# Replacements in a minibinder against a DUF6455 domain-containing protein

The target was a DUF6455 domain-containing protein from Paracoccaceae.

Target sequence: MGIAVHGDLYFWVTRGIARRAGVSIDAAMHDGRLPRAAFLRMVERCQACPRAEDCLTYLAYPRGADPSRAGKPCQNALILAELRALAPAVTE

Starting binder sequence: SHPFIAIAMLEKLFDVLEAAGPDEKKFNRGLKKLMKEAAKVLSPKEVKSLKRFGIKLFKIIIKKAN

Backbone model:
Amino acid sequence: MGIAVHGDLYFWVTRGIARRAGVSIDAAMHDGRLPRAAFLRMVERCQACPRAEDCLTYLAYPRGADPSRAGKPCQNALILAELRALAPAVTE
Amino acid sequence: SHPFIAIAMLEKLFDVLEAAGPDEKKFNRGLKKLMKEAAKVLSPKEVKSLKRFGIKLFKIIIKKAN
Repeated sequence: MGIAVHGDLYFWVTRGIARRAGVSIDAAMHDGRLPRAAFLRMVERCQACPRAEDCLTYLAYPRGADPSRAGKPCQNALILAELRALAPAVTE
Repeated sequence: SHPFIAIAMLEKLFDVLEAAGPDEKKFNRGLKKLMKEAAKVLSPKEVKSLKRFGIKLFKIIIKKAN
């Protein structure tokens, strides 16, 4: 699975969708909640998602101003909810 | 610190989109400035894909505004 993820549009789509769900991908990878392989699988789900245009429309409307996105499911919704629920206790 | 710069650049892109709304000249100015900043901290491939992402989102905004 050595696909060049850094140049892929869905690298940014995945991060954008996560951000809207209250999850920083960078933080989750840094603190170990999200292994790199799991992140790559999230990107692959976005690449294969038949609803990518709906997600792009959603992301085009900053800060929740998207009238077309409310209530729509995401293939990464469960992992994002899990990452949000596992937000670590702050340690020094 | 460098591994987390991607989210910072993404946030700035959303700021550019929000500030410009459907105004293409304002978007182009903000995007150009962001690309110069991003080139200092991201790889050329990441800068190119971030630019493509921003343009794709802006095209959706102006299409819906019409």

All structures and binding changes described here were predicted by computation, and none was measured.

## I7→V

I7→V in the binder brought no appreciable change in predicted binding. I7, in helix 1, lay against target D26 and hydrogen-bonded to it through the backbone. Valine, shorter by one carbon, preserved both interactions, which suggested that the extra carbon contributed little. The starting design remained the incumbent, the best design so far.

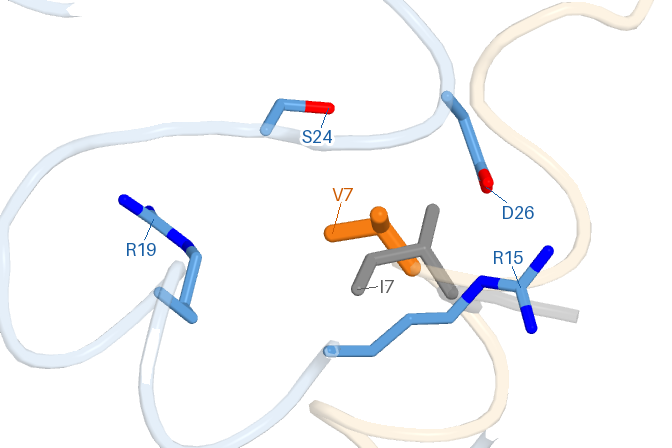
Binder I7→V, with the old side chain in gray, the new one in orange, and target R15, R19, S24 and D26 in blue. The close-ups each come from a single predicted structure, whose polar contacts are dashed; the text follows the consensus of the predictions, so the two can differ.

## L57→E/I61→Y

Here L57→E/I61→Y was examined, and predicted binding was greatly diminished. In binder helix 3, L57 had rested against target L56, L59 and A60, and binder I61 against the same alanine. The variant could not be placed reliably on the target. A charge on this nonpolar patch was a plausible cause, although the bulkier tyrosine may have contributed. Neither replacement was kept.

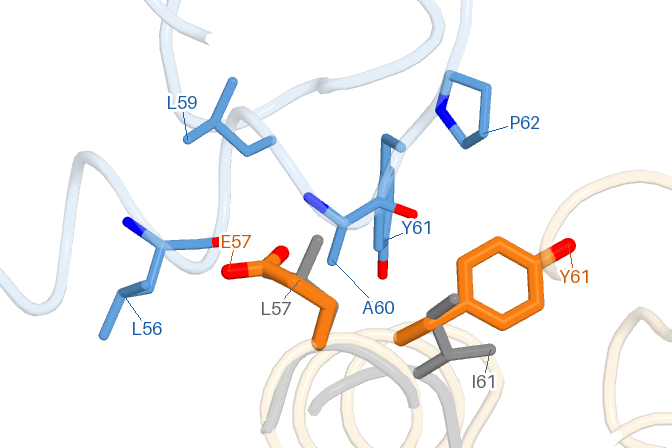
L57→E/I61→Y laid onto the incumbent's pose, with target L56, L59, A60, Y61 and P62.

## I5→A

For I5→A, the computed effect on binding was favorable. I5, in binder helix 1, had made no consistent contact with the target, and alanine only grazed target D26. Alanine generally suits helices, but the contacts did not explain the gain. This variant became the incumbent.

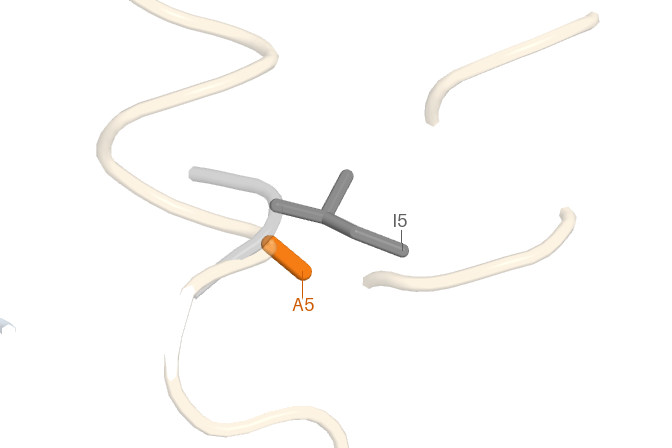
I5→A, with no target residue near enough to be drawn.

## I7→F/L57→W

I7→F/L57→W gave a much worse predicted binder. Binder I7 had touched target R19 and D26, while binder L57 had fitted against target L56, L59 and A60. With both enlarged to aromatic residues, no dependable binding arrangement emerged. Crowding at either site could have been responsible, and the incumbent was retained.

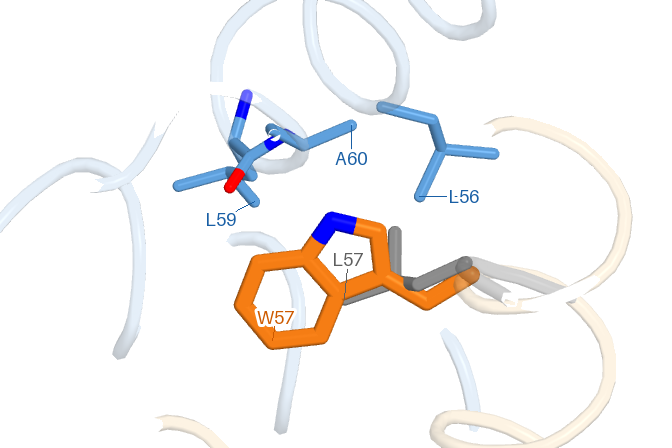
L57→W with target L56, L59 and A60.

## I60→F

When I60→F was examined, modelled binding was diminished. I60, in binder helix 3, had contacted target L56, T57 and A60. Phenylalanine kept target L56 and reached target E53 but left the other residues. The large, rigid ring probably fitted this site less well than a compact branched side chain, and it was not carried forward.

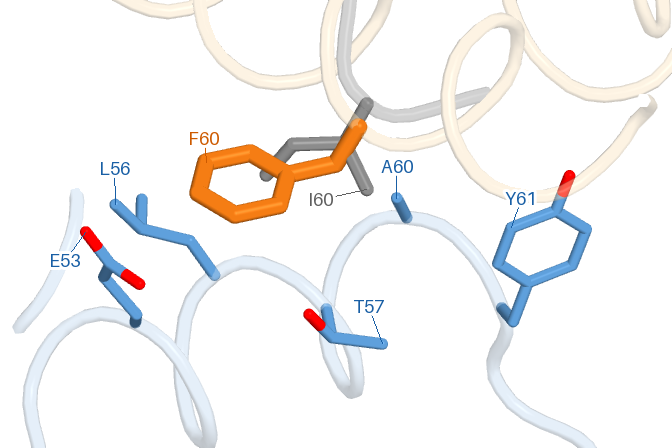
I60→F with target E53, L56, T57, A60 and Y61.

## E18→V/F53→M

The predicted effect of E18→V/F53→M on binding was unfavorable. In binder helix 1, E18 had lacked a steady partner, whereas valine met target P62. In helix 3, binder F53 had spanned target L9, W12, V13, L56 and L59, and methionine reached all but L59. A flexible chain may have filled this hydrophobic site less well than a ring, although the valine's share was unknown. The incumbent stood.

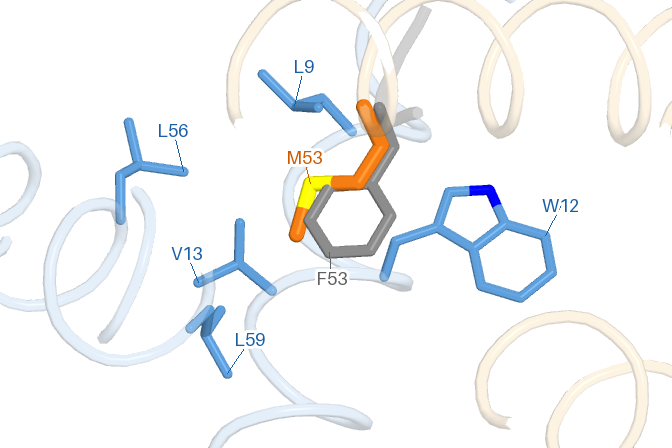
F53→M with target L9, W12, V13, L56 and L59.

## E11→D/K64→L

E11→D/K64→L yielded a better predicted binder. In binder helix 1, the shorter aspartate preserved the salt bridge to target R19. In helix 3, leucine lay against target Y61 as lysine had, offering the ring a wholly nonpolar neighbor.

Elsewhere, binder F14 gained contact with target R20, while binder F4 parted from target H30, binder F53 parted from target L56, and binder I7 lost its backbone hydrogen bond to target D26. These mixed changes did not single out either replacement, and both entered the new incumbent.

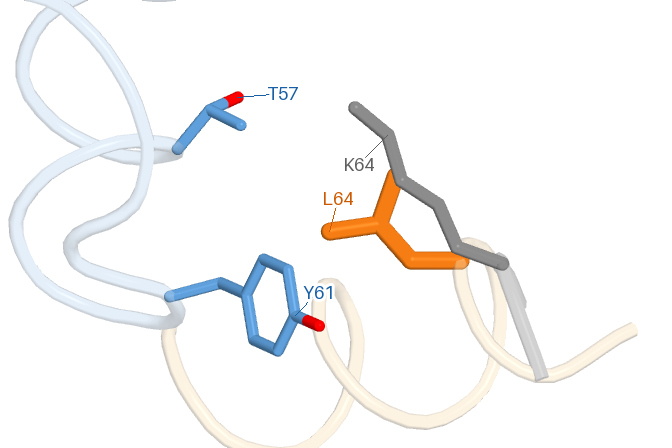
K64→L with target T57 and Y61.

## A6→E

Here A6→E was examined, and expected binding was sharply reduced. A6, in binder helix 1, had nestled against target W12 and R15, but the variant had no reliable bound structure. Although glutamate might have paired with the arginine, its negative charge was perhaps poorly accommodated beside target W12 and near target D26. Alanine was retained.

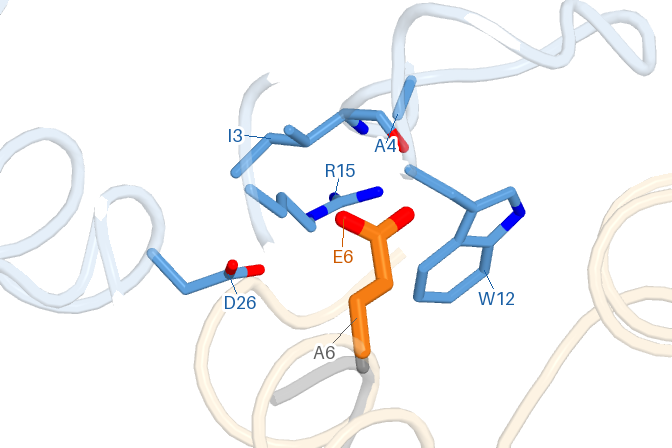
A6→E laid onto the incumbent's pose, with target I3, A4, W12, R15 and D26.

## F14→I/K45→E

For F14→I/K45→E, the modelled effect on binding was unfavorable. F14, in binder helix 1, had covered target G16, R20 and L59, whereas isoleucine met only target R63. In helix 3, binder K45 had lacked a steady contact, and glutamate reached target H6.

Hydrogen bonds appeared from binder E46 to target H6 and from the backbone of binder A6 and I7 to target D26. Losing a flat ring over the target's glycine may have outweighed these gains, but the replacements were not tested separately. Neither was kept.

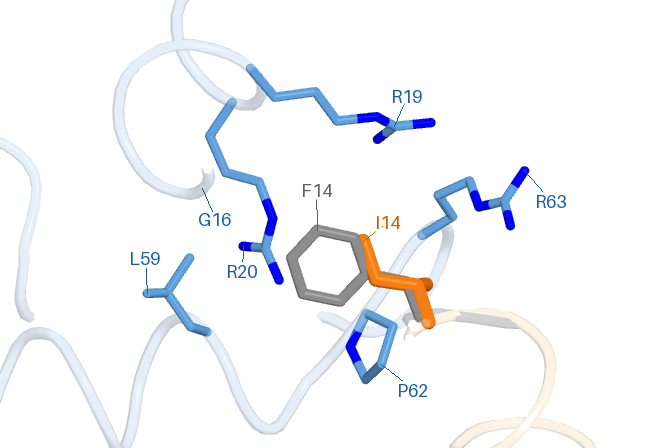
F14→I with target G16, R19, R20, L59, P62 and R63.

## L50→I/F53→M

L50→I/F53→M produced a far worse binder in the prediction. Binder L50 and F53, a turn apart in helix 3, had both leaned on target W12, with the phenylalanine also reaching target L9, V13 and L59. The variant's position on the target was uncertain. F53→M had accompanied a smaller loss earlier, so altering both neighbors of the tryptophan may have compounded the cost, though the backgrounds differed. The incumbent was unchanged.

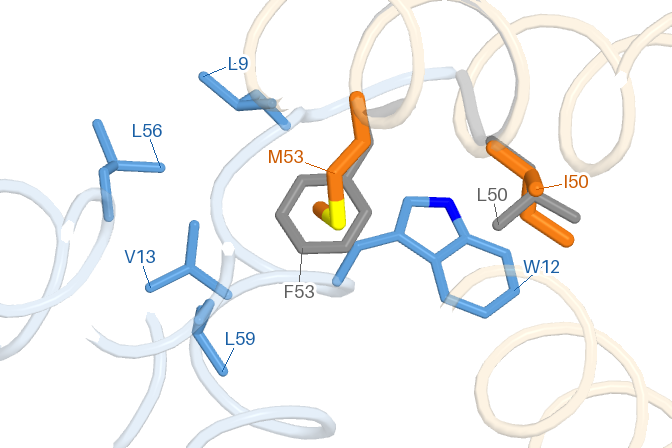
L50→I/F53→M laid onto the incumbent's pose, with target L9, W12, V13, L56 and L59.

## F4→L/L57→F

When F4→L/L57→F was examined, computed binding was greatly weakened. F4, in a binder loop, had touched target A27, and binder L57 had occupied the patch formed by target L56, L59 and A60. No trustworthy complex was obtained, and the variant was dropped. Glutamate, tryptophan and phenylalanine at binder position 57 had all accompanied large losses. This suggested a need for leucine's size and nonpolar character, although each had come with a second replacement.

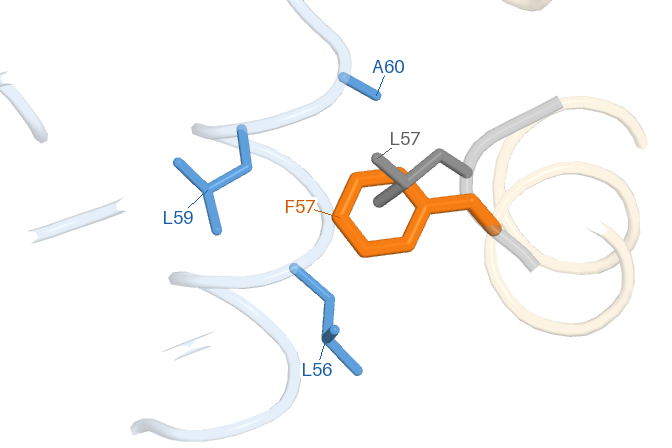
L57→F with target L56, L59 and A60.

## I7→D/K45→I

The predicted effect of I7→D/K45→I on binding was strongly favorable. In the incumbent, binder I7 had touched only target R19. Aspartate kept that contact, formed a salt bridge with target R15, and hydrogen-bonded to target S24 and the backbone of target I25 and D26. Its own backbone also bonded to target D26. A short carboxylate is well suited to the exposed backbone amides at the start of a helix, which may have offset the nearby like charge of target D26.

In helix 3, binder I45 met target I3 and H6, where lysine had made no steady contact. Binder F4 regained target H30, and binder A6 gained a backbone hydrogen bond to target D26. Binder F14 exchanged target R20 and L59 for R63. The polar network offered a plausible explanation, but neither replacement was isolated, and both passed into the new incumbent.

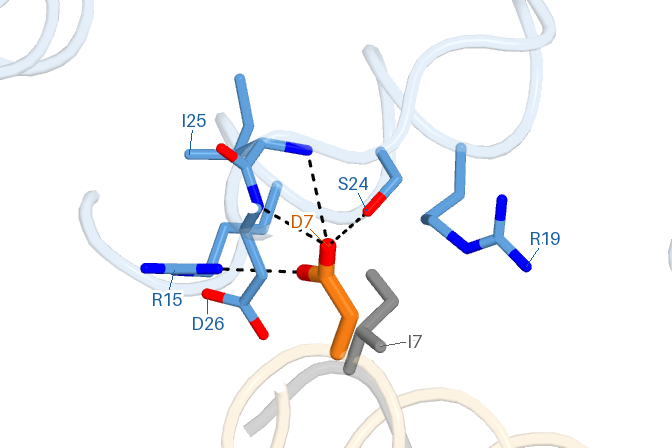
I7→D with target R15, R19, S24, I25 and D26.

## A6→R

A6→R made essentially no difference to predicted binding. Arginine retained the alanine's contacts with target W12 and R15 and its backbone hydrogen bond to target D26. It also reached target F11, a gain perhaps cancelled by placing positive charge near target R15. Tolerance of so long a side chain implied that size alone had not caused the loss with glutamate. The incumbent kept alanine.

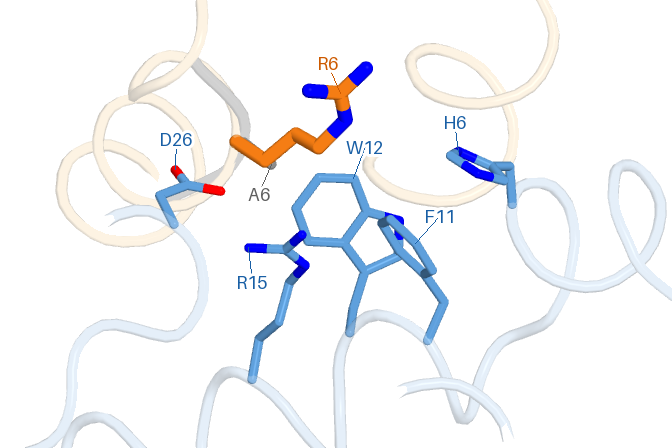
A6→R with target H6, F11, W12, R15 and D26.

## A6→P/D15→E

Here A6→P/D15→E was examined, and modelled binding was largely unaffected. Proline, often tolerated near the start of a helix, lay against target W12, R15 and D26 but lacked the alanine's backbone hydrogen bond. Further along helix 1, binder D15 had formed a salt bridge with target R63, which glutamate only brushed. Binder L64 gained contact with target T57. The lost bonds were apparently either minor or compensated, and the incumbent stood.

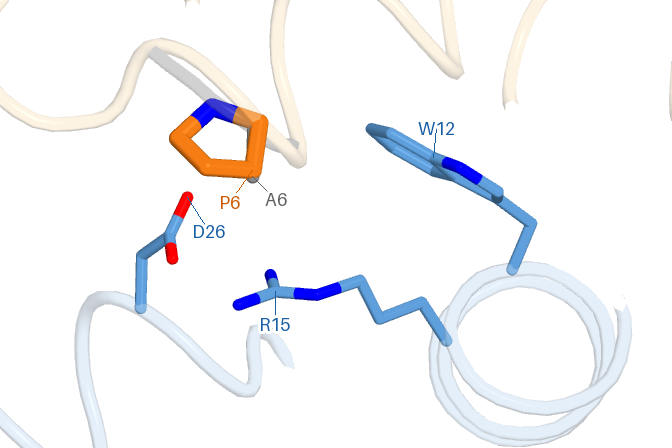
A6→P with target W12, R15 and D26.

## E46→T/I60→T

For E46→T/I60→T, the computed effect on binding was negligible. In helix 3, binder T46 lost the glutamate's hydrogen bond to target H6 but still touched that residue and reached target W12. Binder T60 kept target A60 while giving up target L56 and T57.

Binder L64 picked up target T57, whereas binder L42 and F53 lost target W12 and L56, respectively. Position 60 thus seemed to accept a smaller branched residue more readily than a ring, although compensation was possible. Neither replacement was adopted.

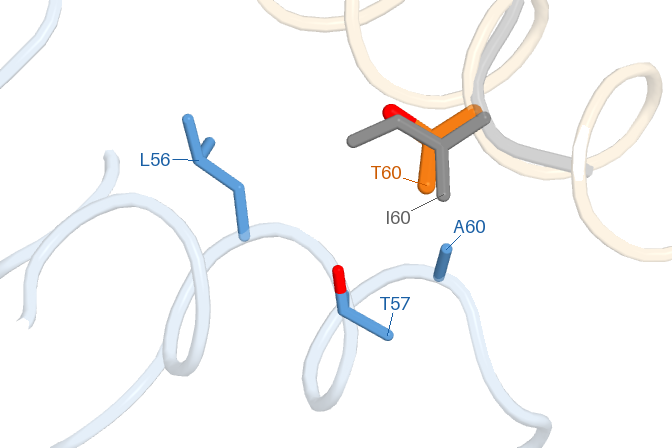
I60→T with target L56, T57 and A60.

## I61→V

I61→V left predicted binding about the same. Late in binder helix 3, isoleucine and valine each rested against target A60, so the shorter branched side chain appeared sufficient to cover this small nonpolar partner. The incumbent retained isoleucine.

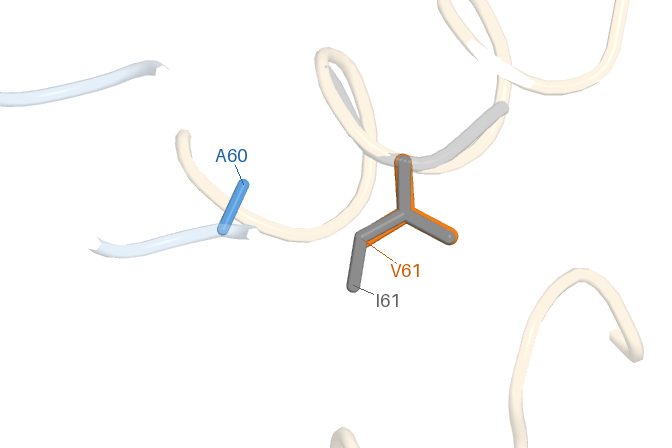
I61→V with target A60.

## D11→P/L64→T

When D11→P/L64→T was examined, expected binding was diminished. Proline removed the salt bridge from binder position 11 to target R19 and scarcely reached that residue. Threonine replaced the leucine's nonpolar contact with target Y61 by a hydrogen bond.

Binder D7 also lost target R19, and binder F14 moved from target G16 and R63 to P62. Binder A6 and I61 gained target F11 and Y61, respectively. The missing salt bridge, distortion of helix 1 by proline, or poorer coverage of the tyrosine could each have contributed. The variant was not kept.

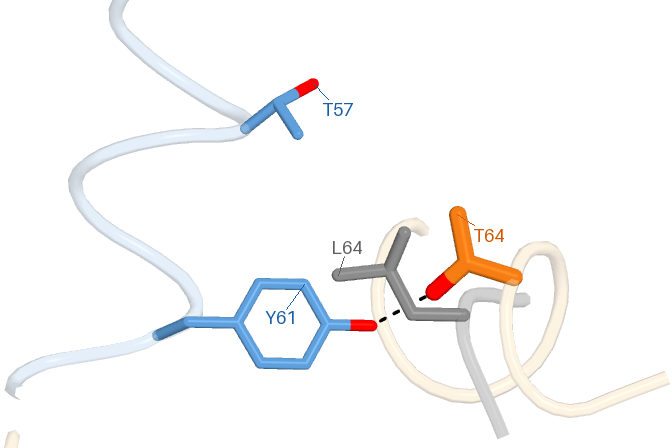
L64→T with target T57 and Y61.

## I45→A/V47→T

The modelled effect of I45→A/V47→T on binding was close to null. In binder helix 3, A45 kept contact with target H6 but no longer reached target I3, and neither valine nor threonine at position 47 engaged the target steadily. Binder D7 also lost its contact with target R19. These contacts appeared dispensable here, and the incumbent remained.

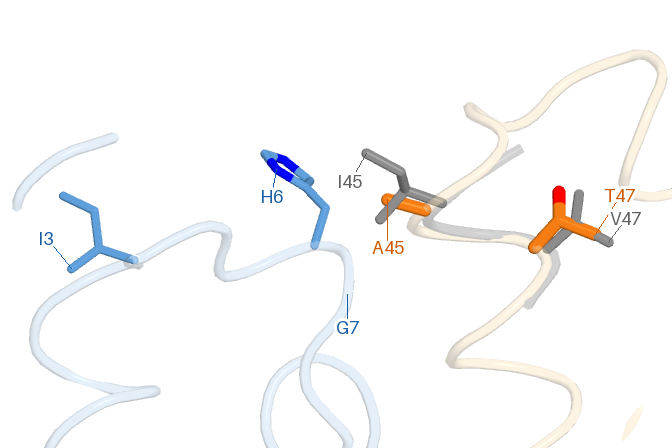
I45→A/V47→T with target I3, H6 and G7.

## I45→A

I45→A alone gave no appreciable change in predicted binding. Isoleucine had lain against target I3 and H6, whereas alanine only skimmed target H6 and G7. The isoleucine's contacts therefore seemed unnecessary for the large gain from I7→D/K45→I. This pointed toward the aspartate, although a benefit from removing the lysine was not excluded. The incumbent was retained.

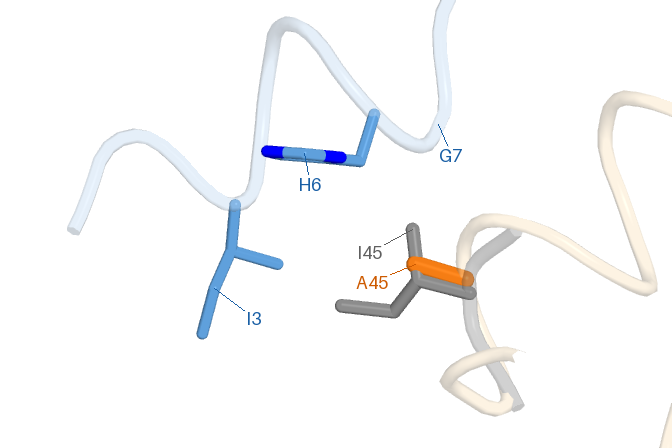
I45→A with target I3, H6 and G7.

## I5→A/I7→D/E11→D/K45→I/K64→L

The best design overall carried I5→A/I7→D/E11→D/K45→I/K64→L. It was predicted to bind far better than the starting design, and its interface was modelled with confidence.

Final binder sequence: SHPFAADAMLDKLFDVLEAAGPDEKKFNRGLKKLMKEAAKVLSPIEVKSLKRFGIKLFKIIIKLAN

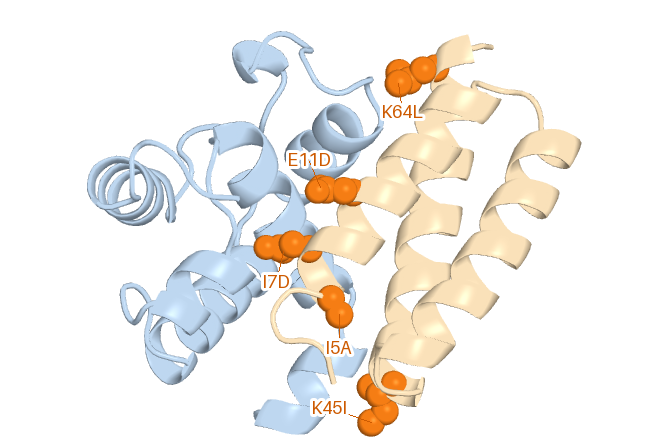
The whole final complex, with the target in pale blue, the binder in pale orange, and the side chains that differ from the start as orange spheres.

On binder helix 1, the predictions favored short acidic side chains facing the target's polar surface: D7 for target R15, S24 and the backbone of I25 and D26, and binder D11 for target R19. Nonpolar contacts lay alongside these, with binder L10 against target W12 and R15, and the ring of binder F14 over target G16.

On helix 3, they favored closely fitted hydrophobic residues: leucine at 50 against target W12, phenylalanine at 53 across target L9, W12, V13, L56 and L59, and leucine at 57 against target L56, L59 and A60. Compact branched residues suited binder positions 60 and 61, and leucine at 64 suited target Y61. Binder position 45 accepted alanine or isoleucine, and position 6 accepted alanine, arginine or proline.

The predictions argued most directly against glutamate at binder position 6 and phenylalanine at 60. With less certainty, because the replacements came in pairs, they also disfavored an acidic or aromatic residue at 57, phenylalanine at 7, proline at 11, isoleucine at 50, threonine at 64, and loss of the ring at 14 or 53.